The target is the flagellar protein FliT from Alphaproteobacteria.

Target sequence: METILHYIQELQRMADDLAGGVSDVTRYEEECESFFARLEEIVGDNFPAQASFLEARLTGARANMAYLLRQQGDMERHQSLVKRGLDGIYQSLKNPPLQVEADDGEGDYTY

Starting nanobody, numbered sequentially along the chain: QVQLVESGGRLVQTGGSLRLSCAASGDTFGIDFMGWFRQAPGKEREFVAAIYWDDGNTYYADSVAGRFTISRDNAKNTVALQMNSLKPEDTAIYYCAADLLTPDGSYTYYWGQGTQVTVSS

Folding the sequences together gives this model.
């Protein structure tokens, strides 16, 4: 969970930097790709019941980050969409929709 | 509590066009976004396109950008995927999906049953 939060926070920081304008987009392209790829792997490995939908949010965030990397306008809109998508992933993992069914969870309520 | 029903999948020729539709019914309050995913035989399910419900913002996977367009009908809880310039690589089962924010602040995910799209060479 701490590792997932770290990657989300770093991607959000990179979205903020890109929206403000940068002179060296190439470094951001490489870091963004690396962080998204690792985050997608962690989500797929650790949350298989939600993996496809969390990957959809990741893919959306990645697509909007690609617009920021082009530095071609509408920067605030794409910045907001990256951050919204990443926040949605964090909230989904922090407050899972079915805590009681996460395992063989029918028994968990009795304690 | 929410049902998603896809329609429109069929066999088409390379270069052809096809429009998929997904209708949401039931307790649809709190939809955050709706979108399309696809799964080809022997491959993992992949994201295709999504639209945020509040402001209509859209985004696409790189493999379909410029060829596919997602849209919504505000009078009906329906999203559509217009697929142009179809390639054999687009052959897959296409799934509609929705992410709803519940009153307690958590997300609930819904998936449709899928609709088959086959693009012949």
């Amino acid at each position: 969970m701490e590792t997932i939060l770290h990657y989300i926070q770093e991607l959000q920081r990179m979205a903020d930097d890109l929206a403000g304008g940068v002179s060296d987009v190439t470094r951001y392209e490489e870091e963004c790709e690396s962080f998204f790829a690792r985050l997608e792997e962690i989500v797929g490995d650790n949350f298989p019941a939600q993996a496809s939908f969390l990957e959809a949010r990741l893919t959306g965030a990645r697509a909007n980050m690609a617009y920021l990397l082009r530095q071609q306008g509408d920067m605030e809109r794409h910045q907001s969409l990256v951050k919204r998508g990443l926040d949605g992933i964090y909230q989904s993992l922090k407050n899972p929709p079915l805590q009681v069914e996460a395992d063989d969870g029918e028994g968990d309520y009795t304690y | 509590q929410v049902q998603l029903v896809e329609s429109g999948g069929r066999l088409v020729q390379t270069g052809g066009s096809l429009r998929l539709s997904c209708a949401a019914s039931g307790d649809t309050f709190g939809i955050d976004f709706m979108g399309w995913f696809r799964q080809a035989p022997g491959k993992e399910r992949e994201f295709v396109a999504a639209i945020y419900w509040d402001d209509g913002n859209t985004y696409y996977a790189d493999s379909v950008a410029g060829r596919f367009t997602i849209s919504r009908d505000n009078a009906k809880n329906t999203v559509a995927l217009q697929m142009n310039s179809l390639k054999p690589e687009d052959t897959a089962i296409y799934y509609c999906a929705a992410d709803l924010l519940t009153p307690d602040g958590s997300y609930t995910y819904y998936w449709g049953q899928g609709t088959q799209v086959t693009v012949s060479s």

All structures and outcomes here are computed rather than measured, with each substitution judged by how a predictive model rates the interface.

Trial 1 makes D99->Y in the nanobody's CDR3, where the aspartate packs on target F53 and forms a salt bridge with target R57. The variant ranks lower than the starting design, which remains the parent. The model cannot place it with confidence. Tyrosine removes the negative charge facing the arginine and adds bulk, and either could be responsible.

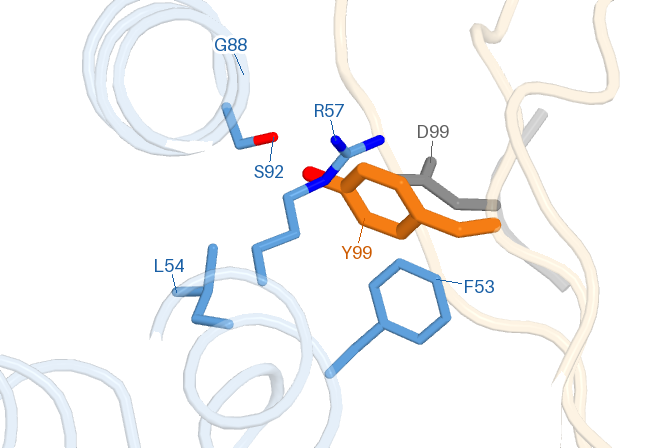
D99->Y laid onto the parent's pose near target F53 and R57, with the old side chain gray, the new one orange and target residues blue. Each close-up shows one of several predicted models, with close polar atoms joined by dashes; a bond that most other predictions lack is treated as absent in the text.

Trial 2 tests Y52->S in CDR2. This tyrosine only grazes target R57, L81, R84 and G85. Predicted affinity is essentially unchanged, and the parent stays. Serine makes no lasting contact and the pose shifts: binder Y107 gains a hydrogen bond to target R57, while binder D32 loses its salt bridge with target R84. Such gains and losses may roughly cancel.

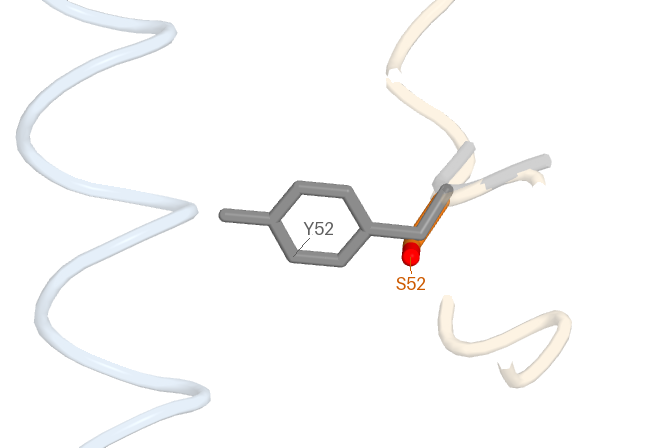
Y52->S, with the old binder laid onto the new pose and no target residue close enough to be drawn.

Trial 3 is D32->T in CDR1, replacing an aspartate that forms salt bridges with target R57 and R84. The calculation disfavors it, and it is dropped. No reliable pose emerges. Threonine can hydrogen-bond but is neutral, so it is probably a poor substitute between positively charged arginines.

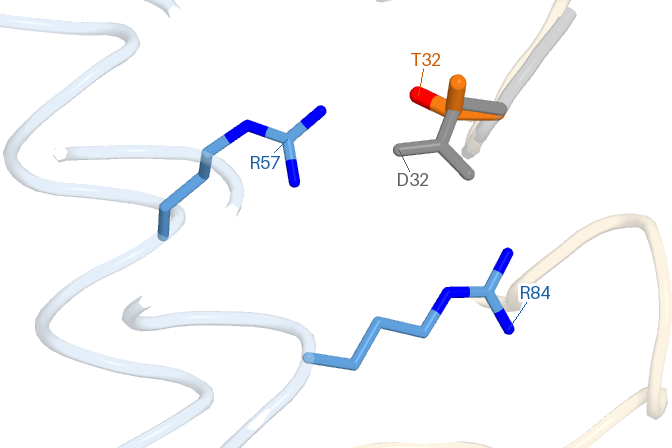
D32->T laid onto the parent's pose beside target R57 and R84.

Trial 4 makes Y59->M in CDR2, where the ring lies against target G60 and A63. Predicted affinity rises sharply, and this design becomes the parent. Methionine keeps the contact with G60, and the pose shifts so that binder D55 forms a salt bridge with target R84 and binder S106 packs on target N95. Glycine and alanine leave a shallow patch on a helix, and a flexible hydrophobic chain may settle there more easily than a rigid ring, letting other loops engage.

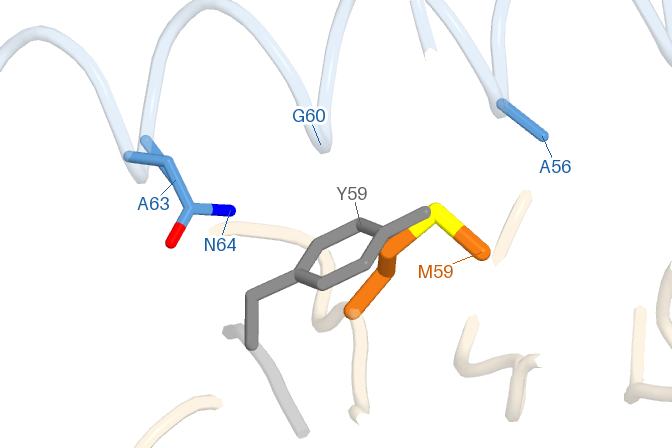
Y59->M beside target A56, G60, A63 and N64.

Trial 5 tests Y109->F in CDR3. The tyrosine packs on target F53 and P97 and hydrogen-bonds to target S92. By the model, the variant is much less likely to bind, so Y109 is retained. Its placement is uncertain. Only the hydroxyl has been removed, which suggests that this particular parent relies on the bond to S92.

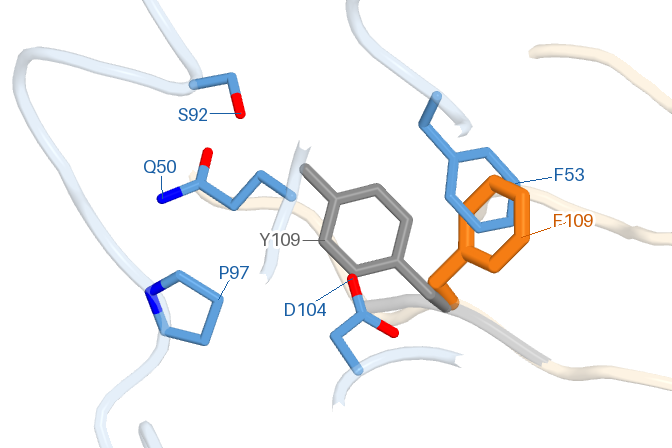
Y109->F laid onto the parent's pose near target Q50, F53, S92 and P97.

Trial 6 returns to CDR1 with D32->Y, again replacing the partner of target R57 and R84. It ranks far lower than the parent and is set aside. The model finds no dependable pose. With both a small and a large neutral residue disfavored, the missing charge is the simplest explanation.

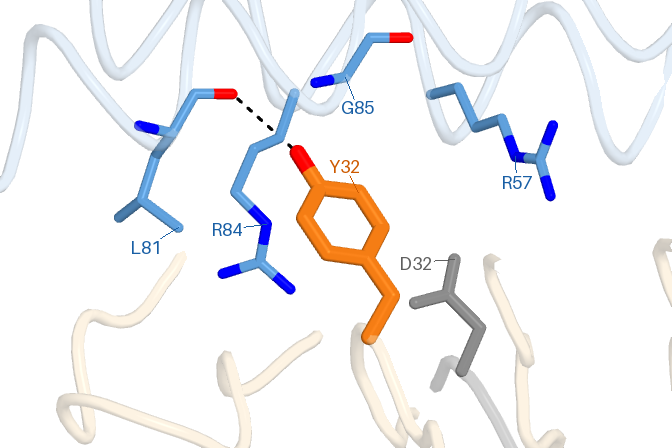
D32->Y near target R57, L81, R84 and G85.

Trial 7 makes N57->R in CDR2, where the asparagine hydrogen-bonds to target R77 and packs on target L81. Predicted affinity falls steeply, and the parent is unchanged. There is no trustworthy pose to inspect, but a long, positive side chain is likely to be repelled near target R77 and R84.

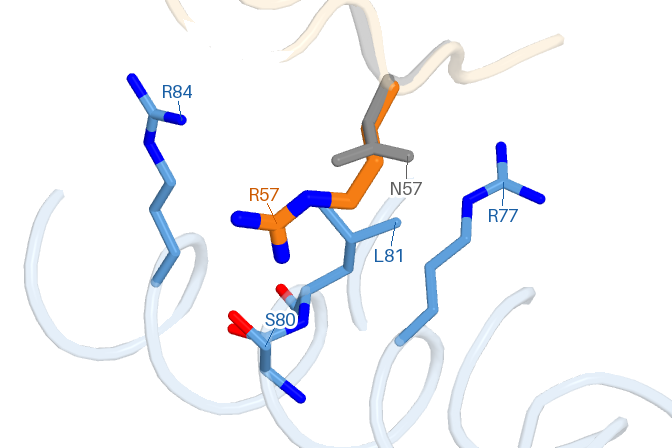
N57->R laid onto the parent's pose near target R77, L81 and R84.

Trial 8 combines F33->L + S106->Y. In CDR1, F33 packs on target F53 and R57; in CDR3, S106 rests against target N95. The calculation favors the pair, and both are carried into the new parent. Leucine packs on R57, tyrosine keeps the N95 contact, and framework F37 loses touch with target A56. The smaller leucine might ease crowding, or the tyrosine might cover more surface, but their effects cannot be separated.

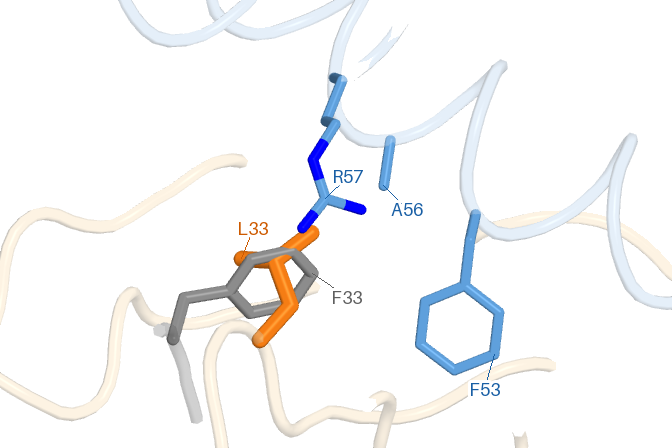
The F33->L substitution beside target F53, A56 and R57.

Trial 9 tests Y52->F in CDR2, where the parent's tyrosine now packs on target R84. The variant ranks much lower and is discarded. Phenylalanine packs on target L81 and R84, and the pose shifts, with new packing elsewhere but framework W111 losing target F53. The hydroxyl may help hold the parent's arrangement, although the contacts show no hydrogen bond that would explain so large a drop.

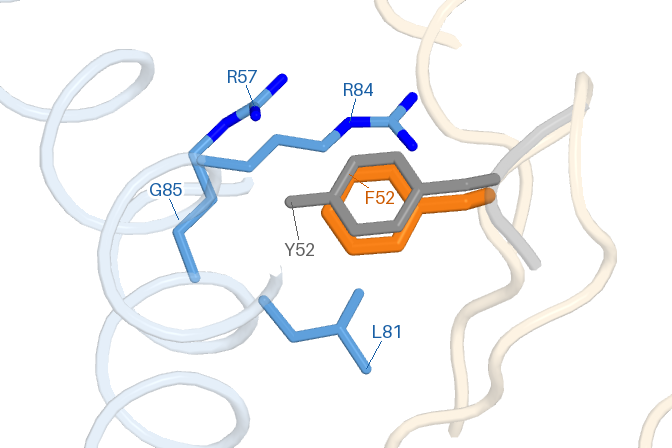
Y52->F near target R57, L81, R84 and G85.

Trial 10 is N57->D, at the CDR2 asparagine that hydrogen-bonds to target R77 and touches target L81. The model rates it about level with the parent, so N57 stays. Aspartate forms a salt bridge with R77 and preserves the L81 packing. A salt bridge need not outperform a hydrogen bond, perhaps because a charged group pays more to shed its water.

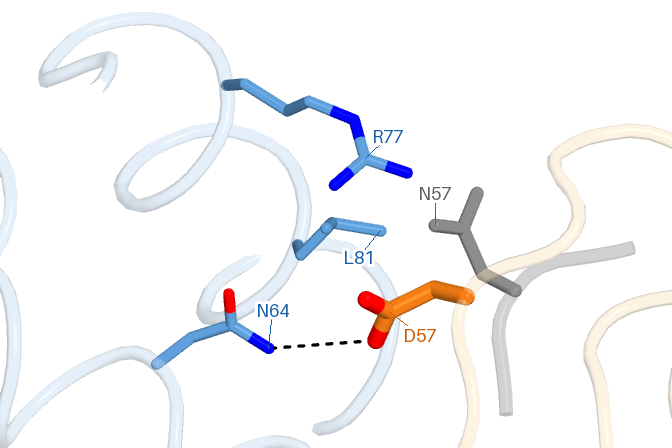
N57->D near target N64, R77 and L81.

Trial 11 makes Y107->L in CDR3. The tyrosine hydrogen-bonds to target R57 and packs on target R57, Q91 and S92. This substitution is strongly disfavored by the calculation and is not kept. Leucine touches target G88 and S92 but no longer engages R57. It has neither a polar group nor an aromatic face to offer the arginine, which probably accounts for the loss.

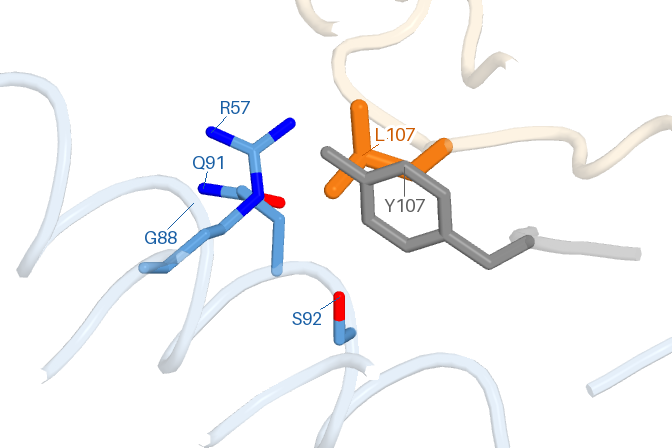
Y107->L among target R57, G88, Q91 and S92.

Trial 12 pairs L33->Y + Y109->R. Binder L33 packs on target R57, while binder Y109 packs on target Q50, F53 and P97 and hydrogen-bonds to target S92. Predicted affinity falls a long way, and neither substitution is kept. The complex cannot be modelled confidently. Arginine would replace aromatic packing with positive charge near target R57, and tyrosine could crowd binder position 33, but neither can be singled out.

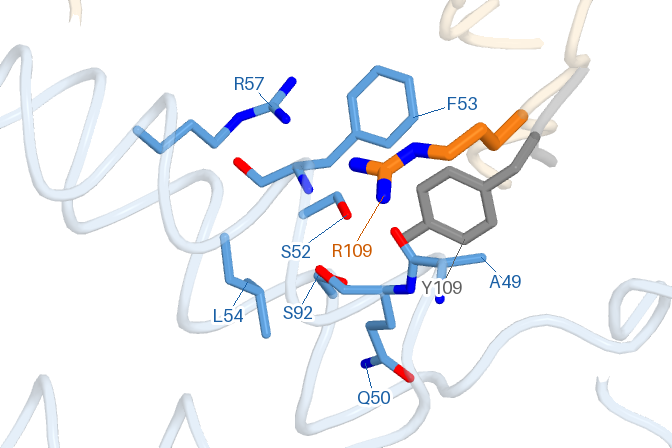
Y109->R laid onto the parent's pose near target Q50, F53, R57 and S92.

Trial 13 tests Y52->E, replacing the CDR2 ring that packs on target R84. The model makes this variant far less likely to bind, and the parent stands. Glutamate merely brushes target L81 and R84 and forms no salt bridge, so placing an acid near an arginine is evidently not enough. Lost ring packing is an incomplete explanation, since phenylalanine also ranks lower and serine is tolerated in the starting design.

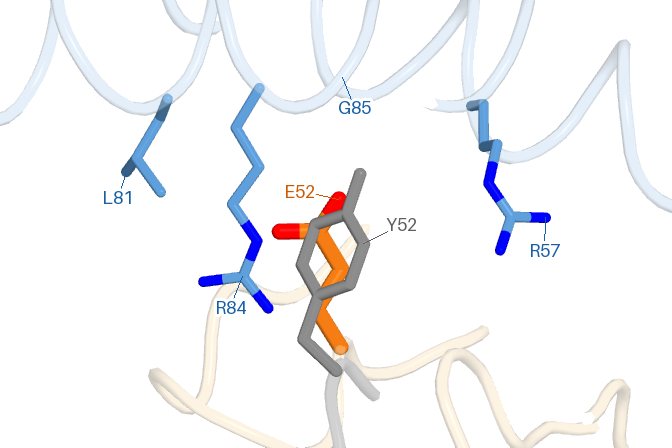
Y52->E near target R57, L81, R84 and G85.

Trial 14 makes D99->I in CDR3, where the aspartate still packs on target F53 and pairs with target R57. It ranks far lower, so D99 remains. Isoleucine keeps the F53 contact, but the salt bridge is gone and binder Y107 stops packing on R57. Together with the tyrosine variant, this suggests that the charge matters here and may help position the arginine for Y107.

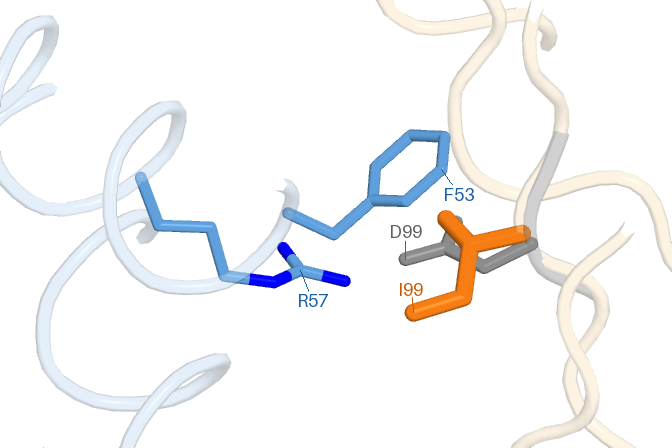
D99->I beside target F53 and R57.

Trial 15 combines W53->V + N57->S in CDR2. The tryptophan has no persistent target contact, while the asparagine hydrogen-bonds to target R77 and packs on target L81. Predicted affinity holds about steady, and the parent is retained. Valine also stays clear of the target, and serine reproduces the asparagine's contacts. Binder position 57 seems to accept various short side chains able to take a hydrogen bond from R77.

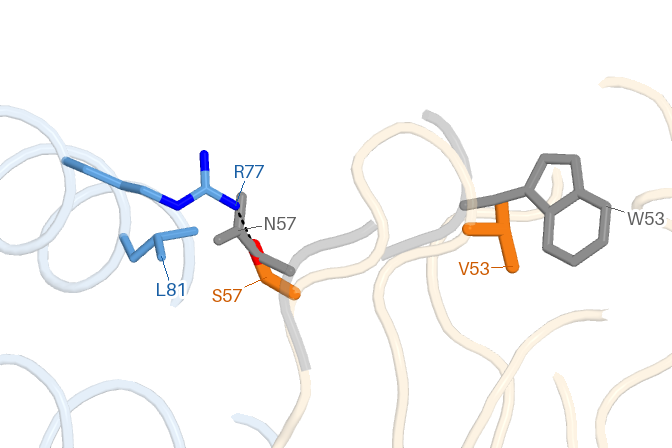
W53->V + N57->S, with target R77 and L81 drawn.

Trial 16 tests A50->I in CDR2, at an alanine that makes no consistent contact with the target. The calculation strongly disfavors it, and the alanine stays. Isoleucine packs on target A56, as does framework F37. However, binder F47 loses target E55, binder Y107 loses its packing on target R57, and binder Y109 loses its hydrogen bond to target S92. The branched side chain probably acts as a wedge, gaining local contact at the expense of the wider fit.

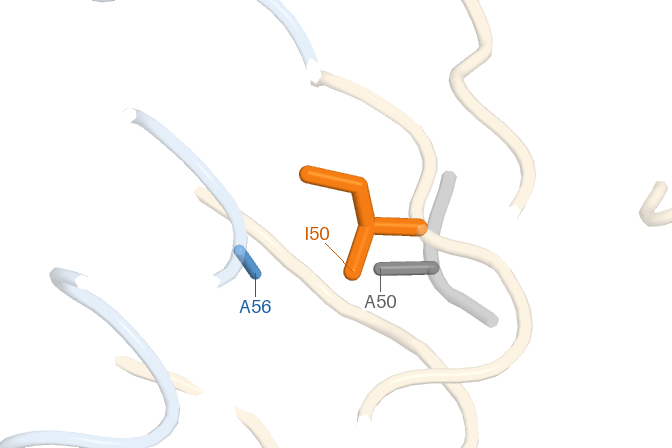
A50->I beside target A56.

Trial 17 repeats Y109->F in CDR3, now on the parent carrying L33 and Y106. The tyrosine packs on target Q50, F53 and P97 and hydrogen-bonds to target S92. Predicted affinity rises, and the variant becomes the parent. In a shifted pose, phenylalanine packs on target S52 and F53, and its backbone hydrogen-bonds with that of target L98 and V100, in a strand. Binder E44 gains a hydrogen bond to target Q50, and binder D55 switches from target R84 to R77, while framework F37 and F47 give up target S52 and T59, respectively.

The same substitution is strongly disfavored in trial 5, and the two parents differ only by F33->L + S106->Y. One or both of those changes may open up an arrangement in which backbone pairing more than makes up for the lost hydroxyl.

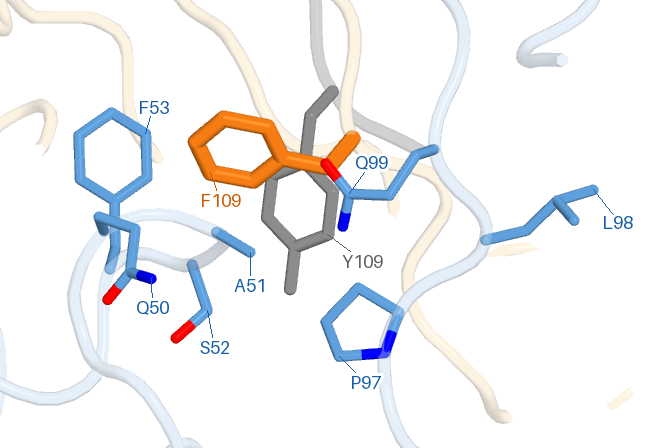
Y109->F near target S52, F53, P97 and L98.

The best design overall carries F33->L + Y59->M + S106->Y + Y109->F. It ranks far higher than the starting nanobody, and its interface is predicted with confidence.

Final sequence: QVQLVESGGRLVQTGGSLRLSCAASGDTFGIDLMGWFRQAPGKEREFVAAIYWDDGNTMYADSVAGRFTISRDNAKNTVALQMNSLKPEDTAIYYCAADLLTPDGYYTFYWGQGTQVTVSS

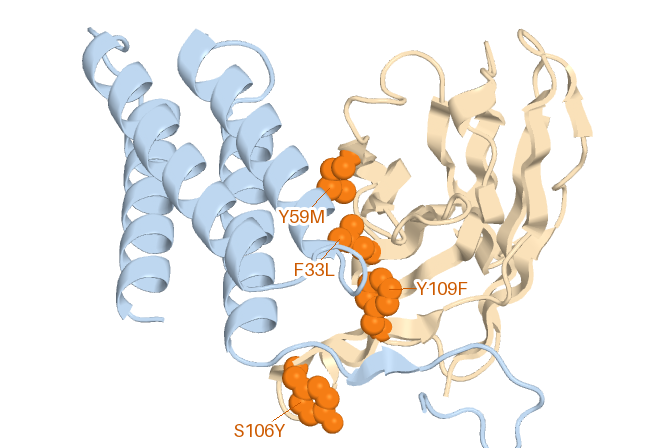
The whole final complex, with the target pale blue, the binder pale orange and the side chains that differ from the start as orange spheres.

Against FliT, the predictions favor a binder that meets the target's arginines with well-placed acids. Binder D32 pairs with target R57 and R84, and binder D99 with target R57; every neutral replacement tried at these positions ranks lower. Binder D54 and D55 also form salt bridges, with target R84 and R77, though neither is tested by substitution. Tyrosine is preferred over leucine at binder 107, where it both packs on and hydrogen-bonds to target R57. It is also the safest choice at binder 52, beside target L81 and R84, while binder 57 tolerates a short polar or acidic residue.

The hydrophobic center is target F53, surrounded in the final model by binder residues including L33, F37, A50 and F109. Nearby, the calculation prefers methionine to tyrosine at binder 59, over target A56 and G60. Binder Y107, F109 and W111 pair through their backbones with the target stretch from L98 to A102, though phenylalanine at 109 is favored only with L33 and Y106 present.

The predictions argue against removing the charge at binder 32 or 99, placing arginine at binder 57, enlarging binder A50 to isoleucine, or swapping binder Y52 for phenylalanine or glutamate. They also favor retesting a substitution once the parent has changed, since the same side chain can fare differently in a new setting.